The starting design is a 79-residue, three-helix minibinder set against a bacterial DUF2007 domain-containing protein. All structures and effects described here are predicted; none comes from measurement.

Target sequence: MEFVTVYISNGPLGAELVKGRLESAGIPAMLKYESAGRVFGLTVDGLGQVEVLVAKEREHEARELLSSE

Starting design: MNVDSVIKQYDEGEQLLKNEIRKNSPKKLLRKRLKTAERWFYKLVQFFEKIKDKKDKEKIEKVLDRFYKVIEEIKKILQ

Modelled complex:
């Protein structure tokens, strides 16, 4: 199964909000972290961007949903 | 302690939540967003309490205030 990135967030908060929006529309989504497992609130840990991924076959639908908002 | 990345994260979160309010998202969906927002608000409070630098603490306090106001706005809609 192939997954593609449809959104790049500045951190876990935004990524969770976007994932929630996609899933509310029936599109399963996964988060990909650069620094696995780090707890929010440790800015020195350099968590960085978080990617939101969907299955390739749902890419167009997901992008349309996110762009209309 | 580098607060800039935390500020960017919460600025993004604030904007995403405001977009849902502006677009009149259904209340059922808005309740789900509220749960996420409240969890991350408490994480920001915990981060705030650990900050030693006064200038950095003031920056995060302003972010706390803005994020709290968005949460309260959502709660008012859901009453």
């Amino acid at each position: 199964m192939e997954f593609v990135t449809v959104y790049i967030s500045n951190g876990p908060l935004g990524a969770e909000l976007v994932k929630g929006r996609l899933e509310s529309a029936g599109i399963p989504a996964m988060l990909k972290y650069e620094s696995a497992g780090r707890v929010f609130g440790l800015t020195v840990d350099g968590l960085g961007q978080v990617e939101v991924l969907v299955a390739k076959e749902r890419e167009h639908e997901a992008r349309e949903l996110l762009s209309s908002e | 302690m580098n607060v800039d990345s935390v500020i960017k994260q919460y600025d993004e979160g604030e904007q995403l939540l405001k977009n849902e309010i502006r677009k009149n998202s259904p209340k059922k969906l808005l309740r789900k967003r509220l749960k996420t927002a409240e969890r991350w608000f408490y994480k920001l409070v915990q981060f705030f309490e650990k900050i030693k630098d006064k200038k950095d603490k003031e920056k995060i306090e302003k972010v706390l205030d803005r994020f709290y106001k968005v949460i309260e706005e959502i709660k008012k809609i859901l009453q």

The binder lays its first two helices along the target helix that runs from Pro12 to Ser24. Binder Gln9, Tyr10 and Trp40, with Phe67 from helix 3, surround target Leu13, while binder Leu16, Leu17 and Thr36 gather around target Leu17. Polar contacts border this hydrophobic patch: binder Glu12 hydrogen-bonds to target Tyr7, Ser9 and the Asn10 backbone, binder Arg39 pairs with target Glu16, and binder Arg33 reaches target Gly20 and Ser24. Each round edits the best design so far, called the parent, and is judged against it.

## Round 1: N2T

N2T seems not to matter for predicted binding. Binder position 2 lies at the start of helix 1, where neither asparagine nor threonine keeps a steady hold on the target. The starting design remains the parent.

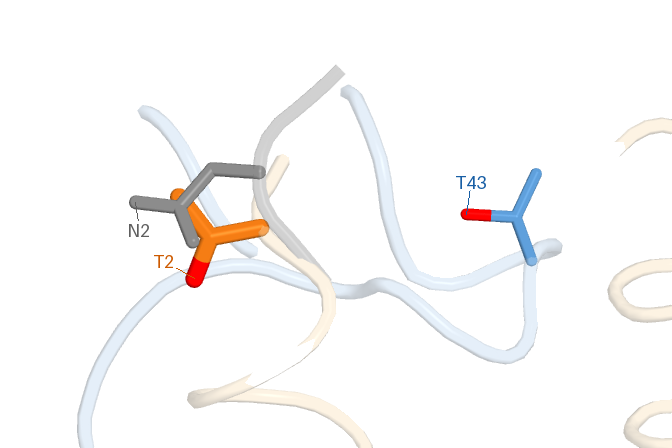
N2T near target Thr43, with the old side chain in gray, the new one in orange and the target in blue. In every panel, a dashed line is a polar contact in that particular model; the text counts only contacts that most of the models share.

## Round 2: M1Q, L17I, L29P, R33K

With M1Q, L17I, L29P and R33K, the complex is predicted to hold less tightly than the parent's. Binder Lys33 rests on target Leu17 and lacks the hydrogen bonds that arginine makes to target Ser24 and the Gly20 backbone. Binder Ile17 and Pro29 keep their predecessors' partners, Gln1 gives up a faint touch on target Val44, and binder Lys8 settles against target Asn10.

Proline may strain helix 2, since it cannot donate a backbone hydrogen bond, but the four effects cannot be separated. None of the edits is kept.

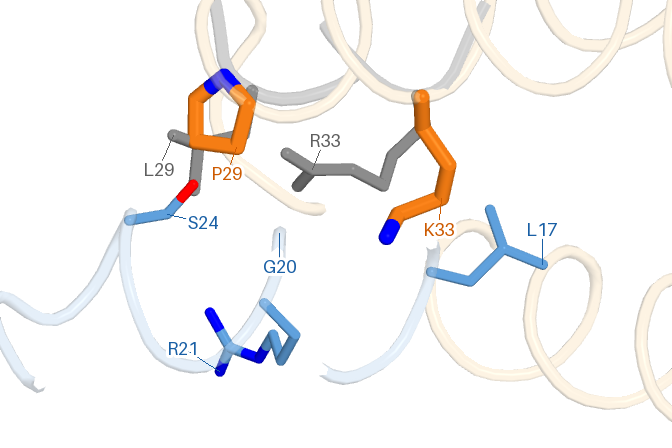
R33K and L29P with target Leu17, Gly20, Arg21 and Ser24.

## Round 3: N2T, E12F, L17I, K32N

The predicted interface for N2T, E12F, L17I and K32N is far worse than the parent's, and the variant cannot be placed on the target with confidence. E12F is a plausible cause, because a phenyl ring cannot accept glutamate's hydrogen bonds from target Tyr7, Ser9 and Asn10. However, L17I also reshapes a side chain touching target Leu17, and K32N removes a lysine that grazes target Ser24. The parent stands.

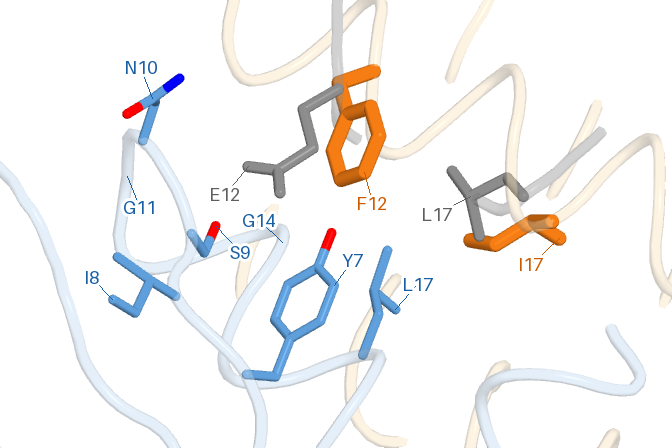
E12F and L17I with target Tyr7 through Gly11, Gly14 and Leu17.

## Round 4: E20L

For E20L, the prediction is binding much weakened relative to the parent, with no reliable placement. Binder Glu20, in helix 1, only brushes target Arg21, so direct contacts do not explain so large a loss. Its negative charge may complement that arginine at a distance, which leucine cannot do. Glutamate stays.

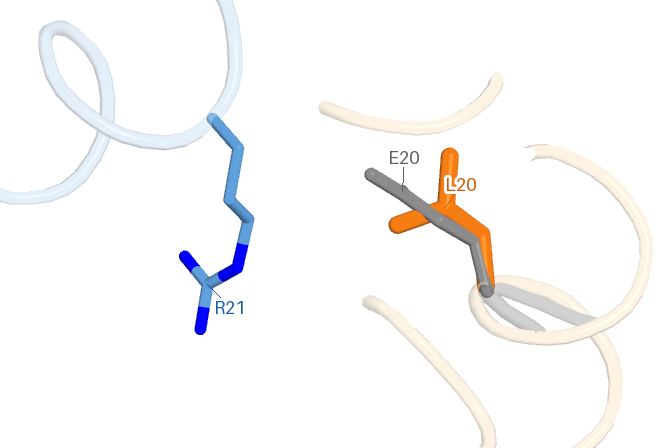
E20L beside target Arg21.

## Round 5: K8A

All told, the K8A variant is predicted to bind the target more strongly. Binder Lys8, in helix 1, scarcely meets target Asn10, whereas Ala8 makes a backbone hydrogen bond to it. Binder Asn19 also gains contact with target Glu69. Alanine favors helices and takes up little room, so it may let helix 1 settle closer to the target loop. This variant becomes the parent.

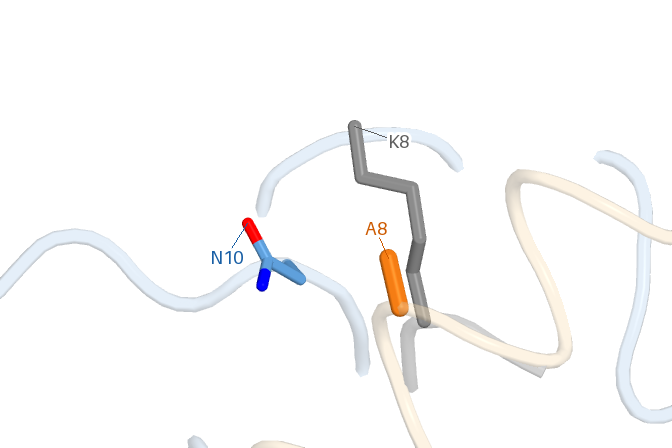
K8A beside target Asn10.

## Round 6: W40F

W40F appears to make little difference to modelled binding. In helix 2, binder Phe40 covers target Pro12, Leu13 and Glu16 as tryptophan does, but gives up the hydrogen bond to Glu16 and a contact with target Val44. Binder Lys43 now meets that valine, and binder Asn19 loses target Glu69. The aromatic surface seems to matter more here than the indole's hydrogen bond. The edit is not adopted in this round.

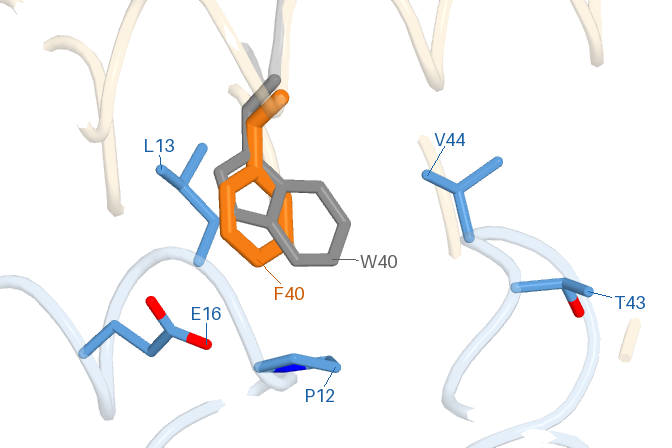
W40F with target Pro12, Leu13, Glu16, Thr43 and Val44.

## Round 7: Q9M

The Q9M complex is expected to hold about as tightly as the parent's. Binder Gln9, in helix 1, lies on target Gly11 and Leu13 and hydrogen-bonds to the backbone of target Leu13 and Val44. Methionine loses those bonds but extends the packing to target Pro12. Binder Val6 also leaves target Val44 and Asp45, and binder Tyr10 leaves the same valine. Added nonpolar contact may offset the losses. The parent keeps its glutamine.

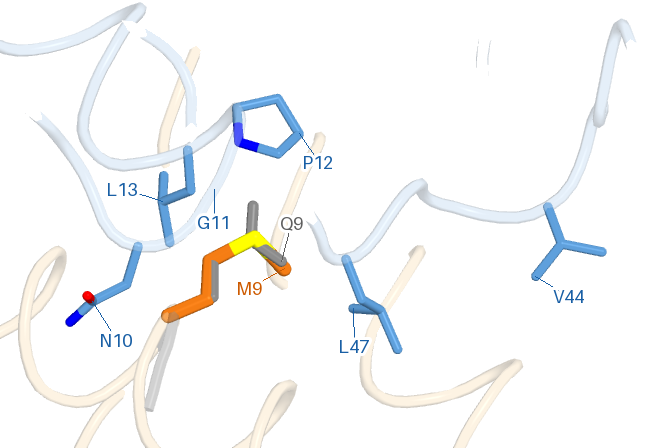
Q9M with target Asn10 through Leu13, Val44 and Leu47.

## Round 8: V6N, E12W, W40E, K43Q

The computed interface for V6N, E12W, W40E and K43Q is far poorer than the parent's, and no dependable pose emerges. E12W puts a bulky ring in place of the carboxylate bonded to target Tyr7 and Ser9. W40E removes aromatic cover from target Pro12 and Leu13 and would bring a like charge toward target Glu16. Either could be costly, although V6N and K43Q also alter residues touching the target around Gly41 to Asp45. All four are dropped.

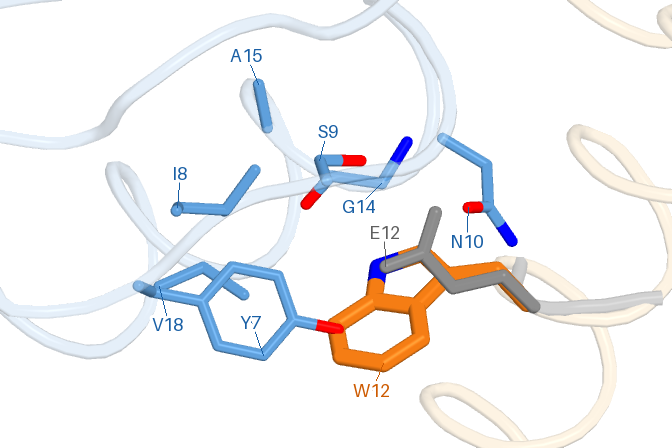
E12W, laid onto the parent's pose, with target Tyr7 through Asn10, Gly14, Ala15 and Val18.

## Round 9: K54P

For K54P, predicted binding is essentially unchanged relative to the parent. Binder position 54, in helix 3, has no lasting target contact as lysine or proline, which probably explains the tolerance. Binder Asn19 again parts from target Glu69 at no evident cost. The parent stays as it is.

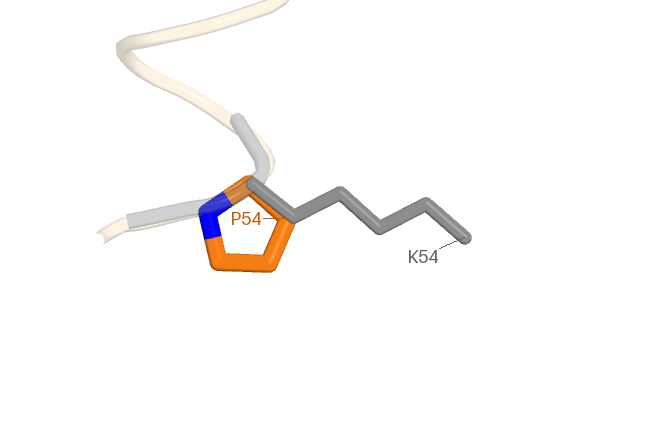
K54P, with no target residue near enough to draw.

## Round 10: N2V, T36I, W40F, K55N

Taken together, N2V, T36I, W40F and K55N give a variant predicted to bind more strongly. In helix 2, binder Thr36 touches only target Leu17, while Ile36 spans target Glu16 and Leu17. Binder Phe40 keeps the aromatic cover on target Pro12, Leu13 and Glu16, and binder Val2 and Asn55 make no stable contact. Binder Arg33 gains target Leu17, while binder Val6 and Gln9 let go of the target around Val44.

T36I is the likeliest contributor: it swaps a hydroxyl for more hydrocarbon beside a leucine, and W40F alone is neutral in round 6. It is not tested by itself, though, so this is an inference. All four edits pass into the new parent.

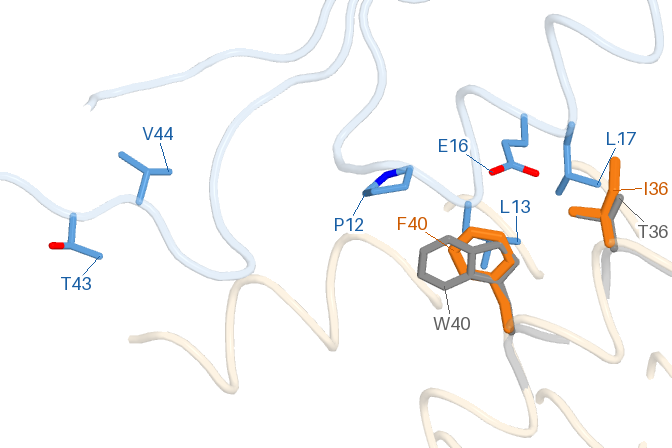
W40F and T36I with target Pro12, Leu13, Glu16, Leu17, Thr43 and Val44.

## Round 11: A8E, E20Q, R39E, F40M

The set A8E, E20Q, R39E and F40M seems to hurt predicted binding severely, leaving the binder's position uncertain. R39E turns the salt-bridge partner of target Glu16 into a like charge, and E20Q removes the acid near target Arg21. A8E restores bulk beside target Asn10, and F40M takes the ring off target Pro12 and Leu13. Poorer charge matching is a reasonable guess, but no single edit can be blamed. None carries forward.

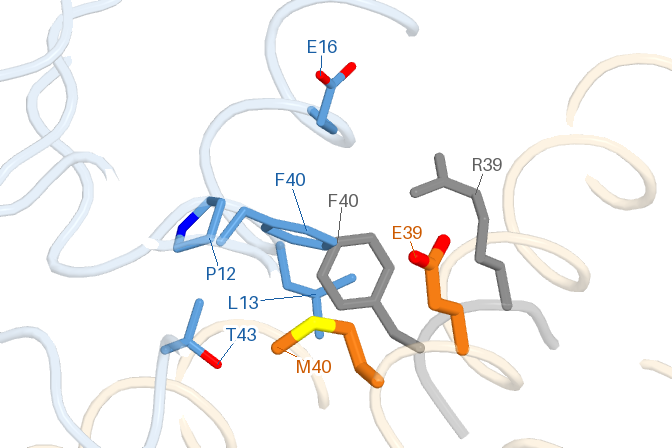
F40M and R39E with the target's Pro12, Leu13, Glu16, Phe40 and Thr43.

## Round 12: Y10F

The Y10F complex is modelled as less tightly bound than the parent's. In helix 1, binder Phe10 keeps tyrosine's contact with target Leu13 and adds target Leu42, which binder Val6 and Phe47 now touch as well. These contacts do not account for the loss. The hydroxyl may suit a partly exposed position, and extra contact is evidently no guarantee of a gain. Tyrosine stays.

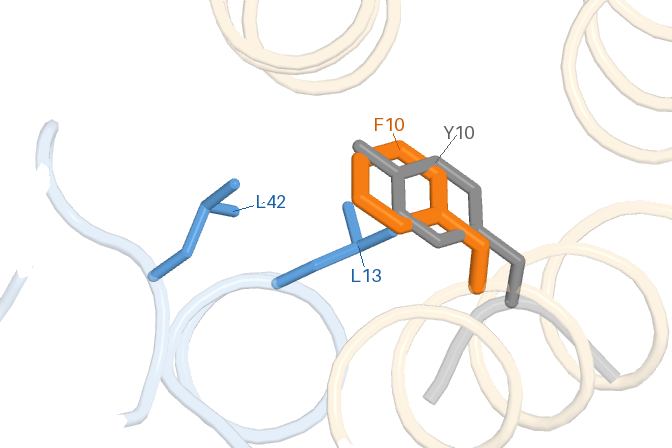
Y10F with target Leu13 and Leu42.

## Round 13: E12D, K32F, R39S, F67L

The interface for E12D, K32F, R39S and F67L is predicted to be much worse than the parent's, with no trustworthy arrangement of the two chains. Binder Asp12 keeps the charge but is one methylene shorter, and may not reach target Tyr7 and Ser9. R39S removes the salt bridge to target Glu16, F67L shrinks a side chain resting on target Leu13, and K32F puts a ring near target Ser24. The damage may well be shared. The parent stands.

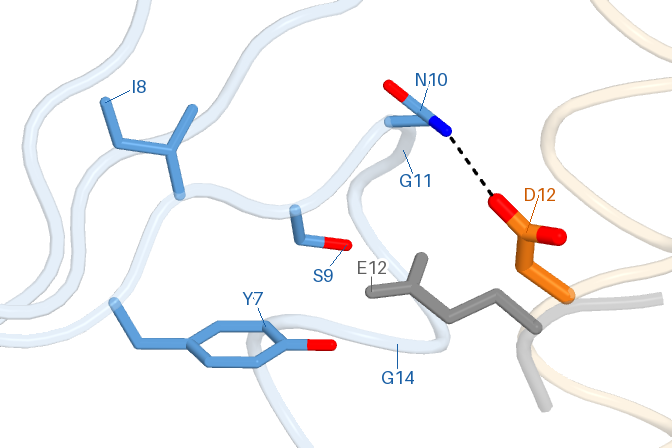
E12D with target Tyr7 through Gly11 and Gly14.

## Round 14: A8L, E12L, K23N, F40P

For A8L, E12L, K23N and F40P, computed binding is greatly weakened, and the binder finds no convincing seat. A leucine side chain at binder position 12 cannot hydrogen-bond to the target strand, and proline at 40 removes the ring while probably distorting helix 2. A8L adds bulk by target Asn10. K23N removes a positive charge near target Arg21, but any benefit is hidden by the other edits. All are discarded.

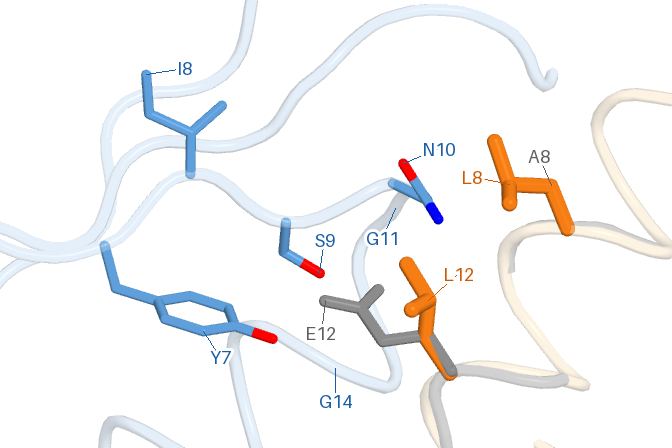
E12L and A8L, laid onto the parent's pose, with target Tyr7 through Gly11 and Gly14.

## Round 15: E20L

Overall, E20L on the present parent is predicted to bind far more weakly. This time the variant can be placed, and binder Leu20 skims target Arg21 just as glutamate does, so the contacts offer no explanation. The same large loss on two different parents strengthens the inference that this position needs charge, or at least polarity. Glutamate is retained.

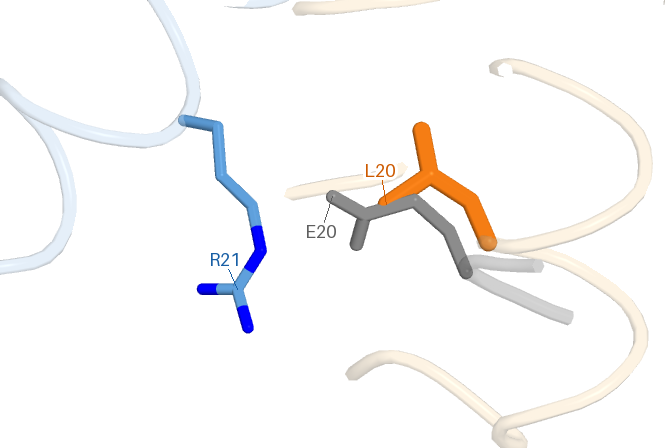
E20L next to target Arg21.

## Round 16: G13S

G13S seems to hurt modelled binding badly, and no pose is secure. Binder Gly13, in helix 1, lightly touches target Leu13 and Leu17. Its lack of a side chain probably leaves room for those leucines, so that even serine could hold the helices apart. A position with little contact can still be tightly constrained. The parent keeps glycine.

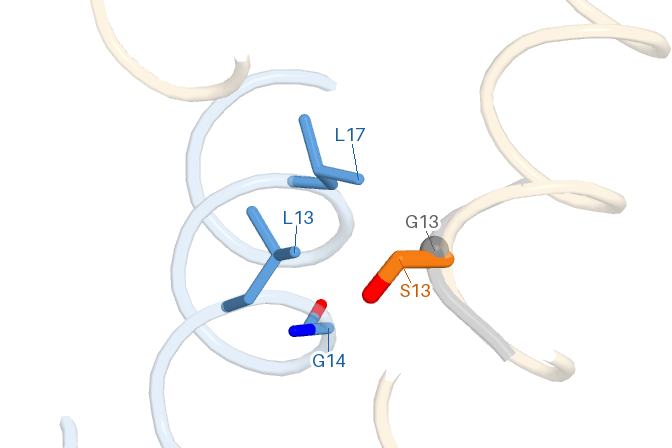
G13S with target Leu13, Gly14 and Leu17.

## Round 17: R33N

The R33N complex is predicted to hold more tightly than the parent's. In helix 2, binder Asn33 stays on target Leu17 but gives up arginine's contact with target Gly20 and its hydrogen bond to target Ser24. Its neighbors take over: binder Leu29 gains target Gly20 and Arg21, and binder Lys32 also meets that glycine. The compact polar side chain may let this end of helix 2 lie closer to the target. This variant becomes the parent.

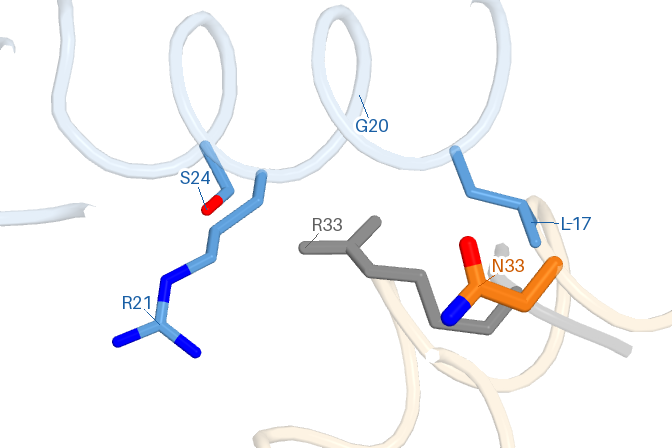
R33N with target Leu17, Gly20, Arg21 and Ser24.

## Round 18: Q9F, N33L, I36Y, R39Y

The modelled interface for Q9F, N33L, I36Y and R39Y is far worse than the parent's, and the docking is unresolved. Q9F forfeits the hydrogen bond to the backbone of target Leu13, and R39Y the salt bridge to target Glu16. N33L and I36Y both change the surface against target Leu17. Three new rings may also crowd a close-fitting face, though their separate effects are unknown. None is kept.

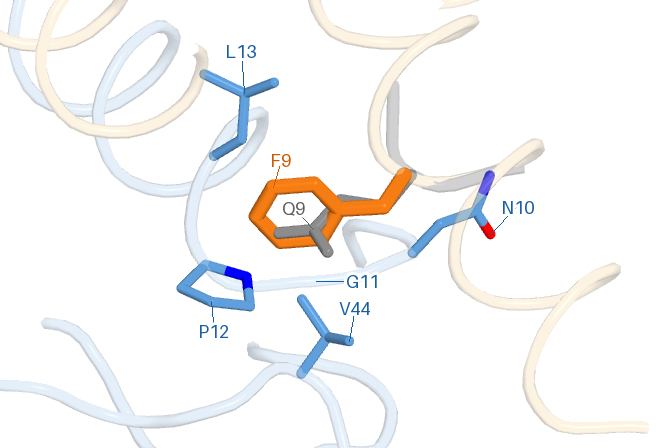
Q9F, laid onto the parent's pose, with target Asn10 through Leu13 and Val44.

## Round 19: V2N, A8R, N33A, F40V

For V2N, A8R, N33A and F40V, expected binding is sharply weakened, with no credible placement. A8R returns a long, positive side chain beside target Asn10. F40V offers much less surface to target Pro12, Leu13 and Glu16, and N33A trims a side chain touching target Leu17. V2N lies outside the interface, so suspicion falls on the other three together. The parent is unchanged.

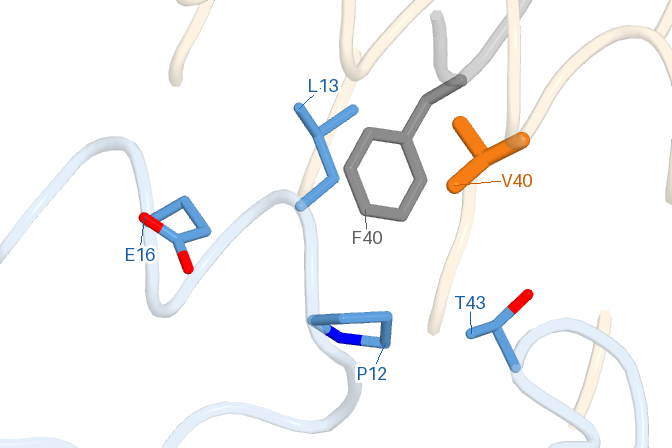
F40V with target Pro12, Leu13, Glu16 and Thr43.

## The final design

The best design is the parent from round 17, which carries N2V, K8A, R33N, T36I, W40F and K55N. It is predicted to bind far better than the starting design, and its interface is modelled with confidence.

Final sequence: MVVDSVIAQYDEGEQLLKNEIRKNSPKKLLRKNLKIAERFFYKLVQFFEKIKDKNDKEKIEKVLDRFYKVIEEIKKILQ

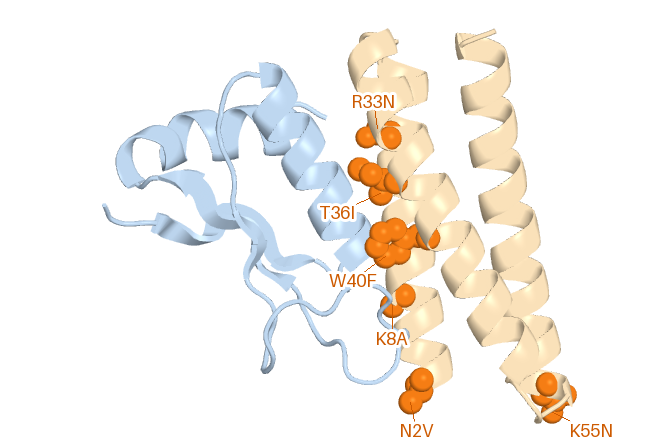
The whole final complex, with the target in pale blue, the binder in pale orange and side chains that differ from the start as orange spheres.

## What this target wants

The predictions favor a close, largely nonpolar fit around target Leu13 and Leu17. Binder Tyr10, Phe67 and an aromatic residue at 40, either phenylalanine or tryptophan, enclose the first leucine, helped by glutamine or methionine at 9. Binder Leu16, Leu17 and Ile36 meet the second. Small side chains appear to matter too, with alanine favored at binder position 8, glycine at 13 and asparagine over arginine at 33.

Around that patch, the favored design matches the target's polar groups. Binder Glu12 bonds to target Tyr7, Ser9 and Asn10. Binder Glu20 forms a salt bridge with target Arg21 in the final model, as do binder Arg39 with target Glu16, binder Lys32 with target Glu23, and binder Arg22 with target Glu69. Among these binder residues, only Glu20 is tested alone. Every variant that changes Glu12 or Arg39 fares far worse, but always alongside other edits.

The predictions argue most directly against leucine at binder position 20, even a small side chain at 13, and removing the Tyr10 hydroxyl. More tentatively, they discourage proline in the contacting stretch of helix 2, acids facing target Glu16, and several bulky replacements at once on the binding face.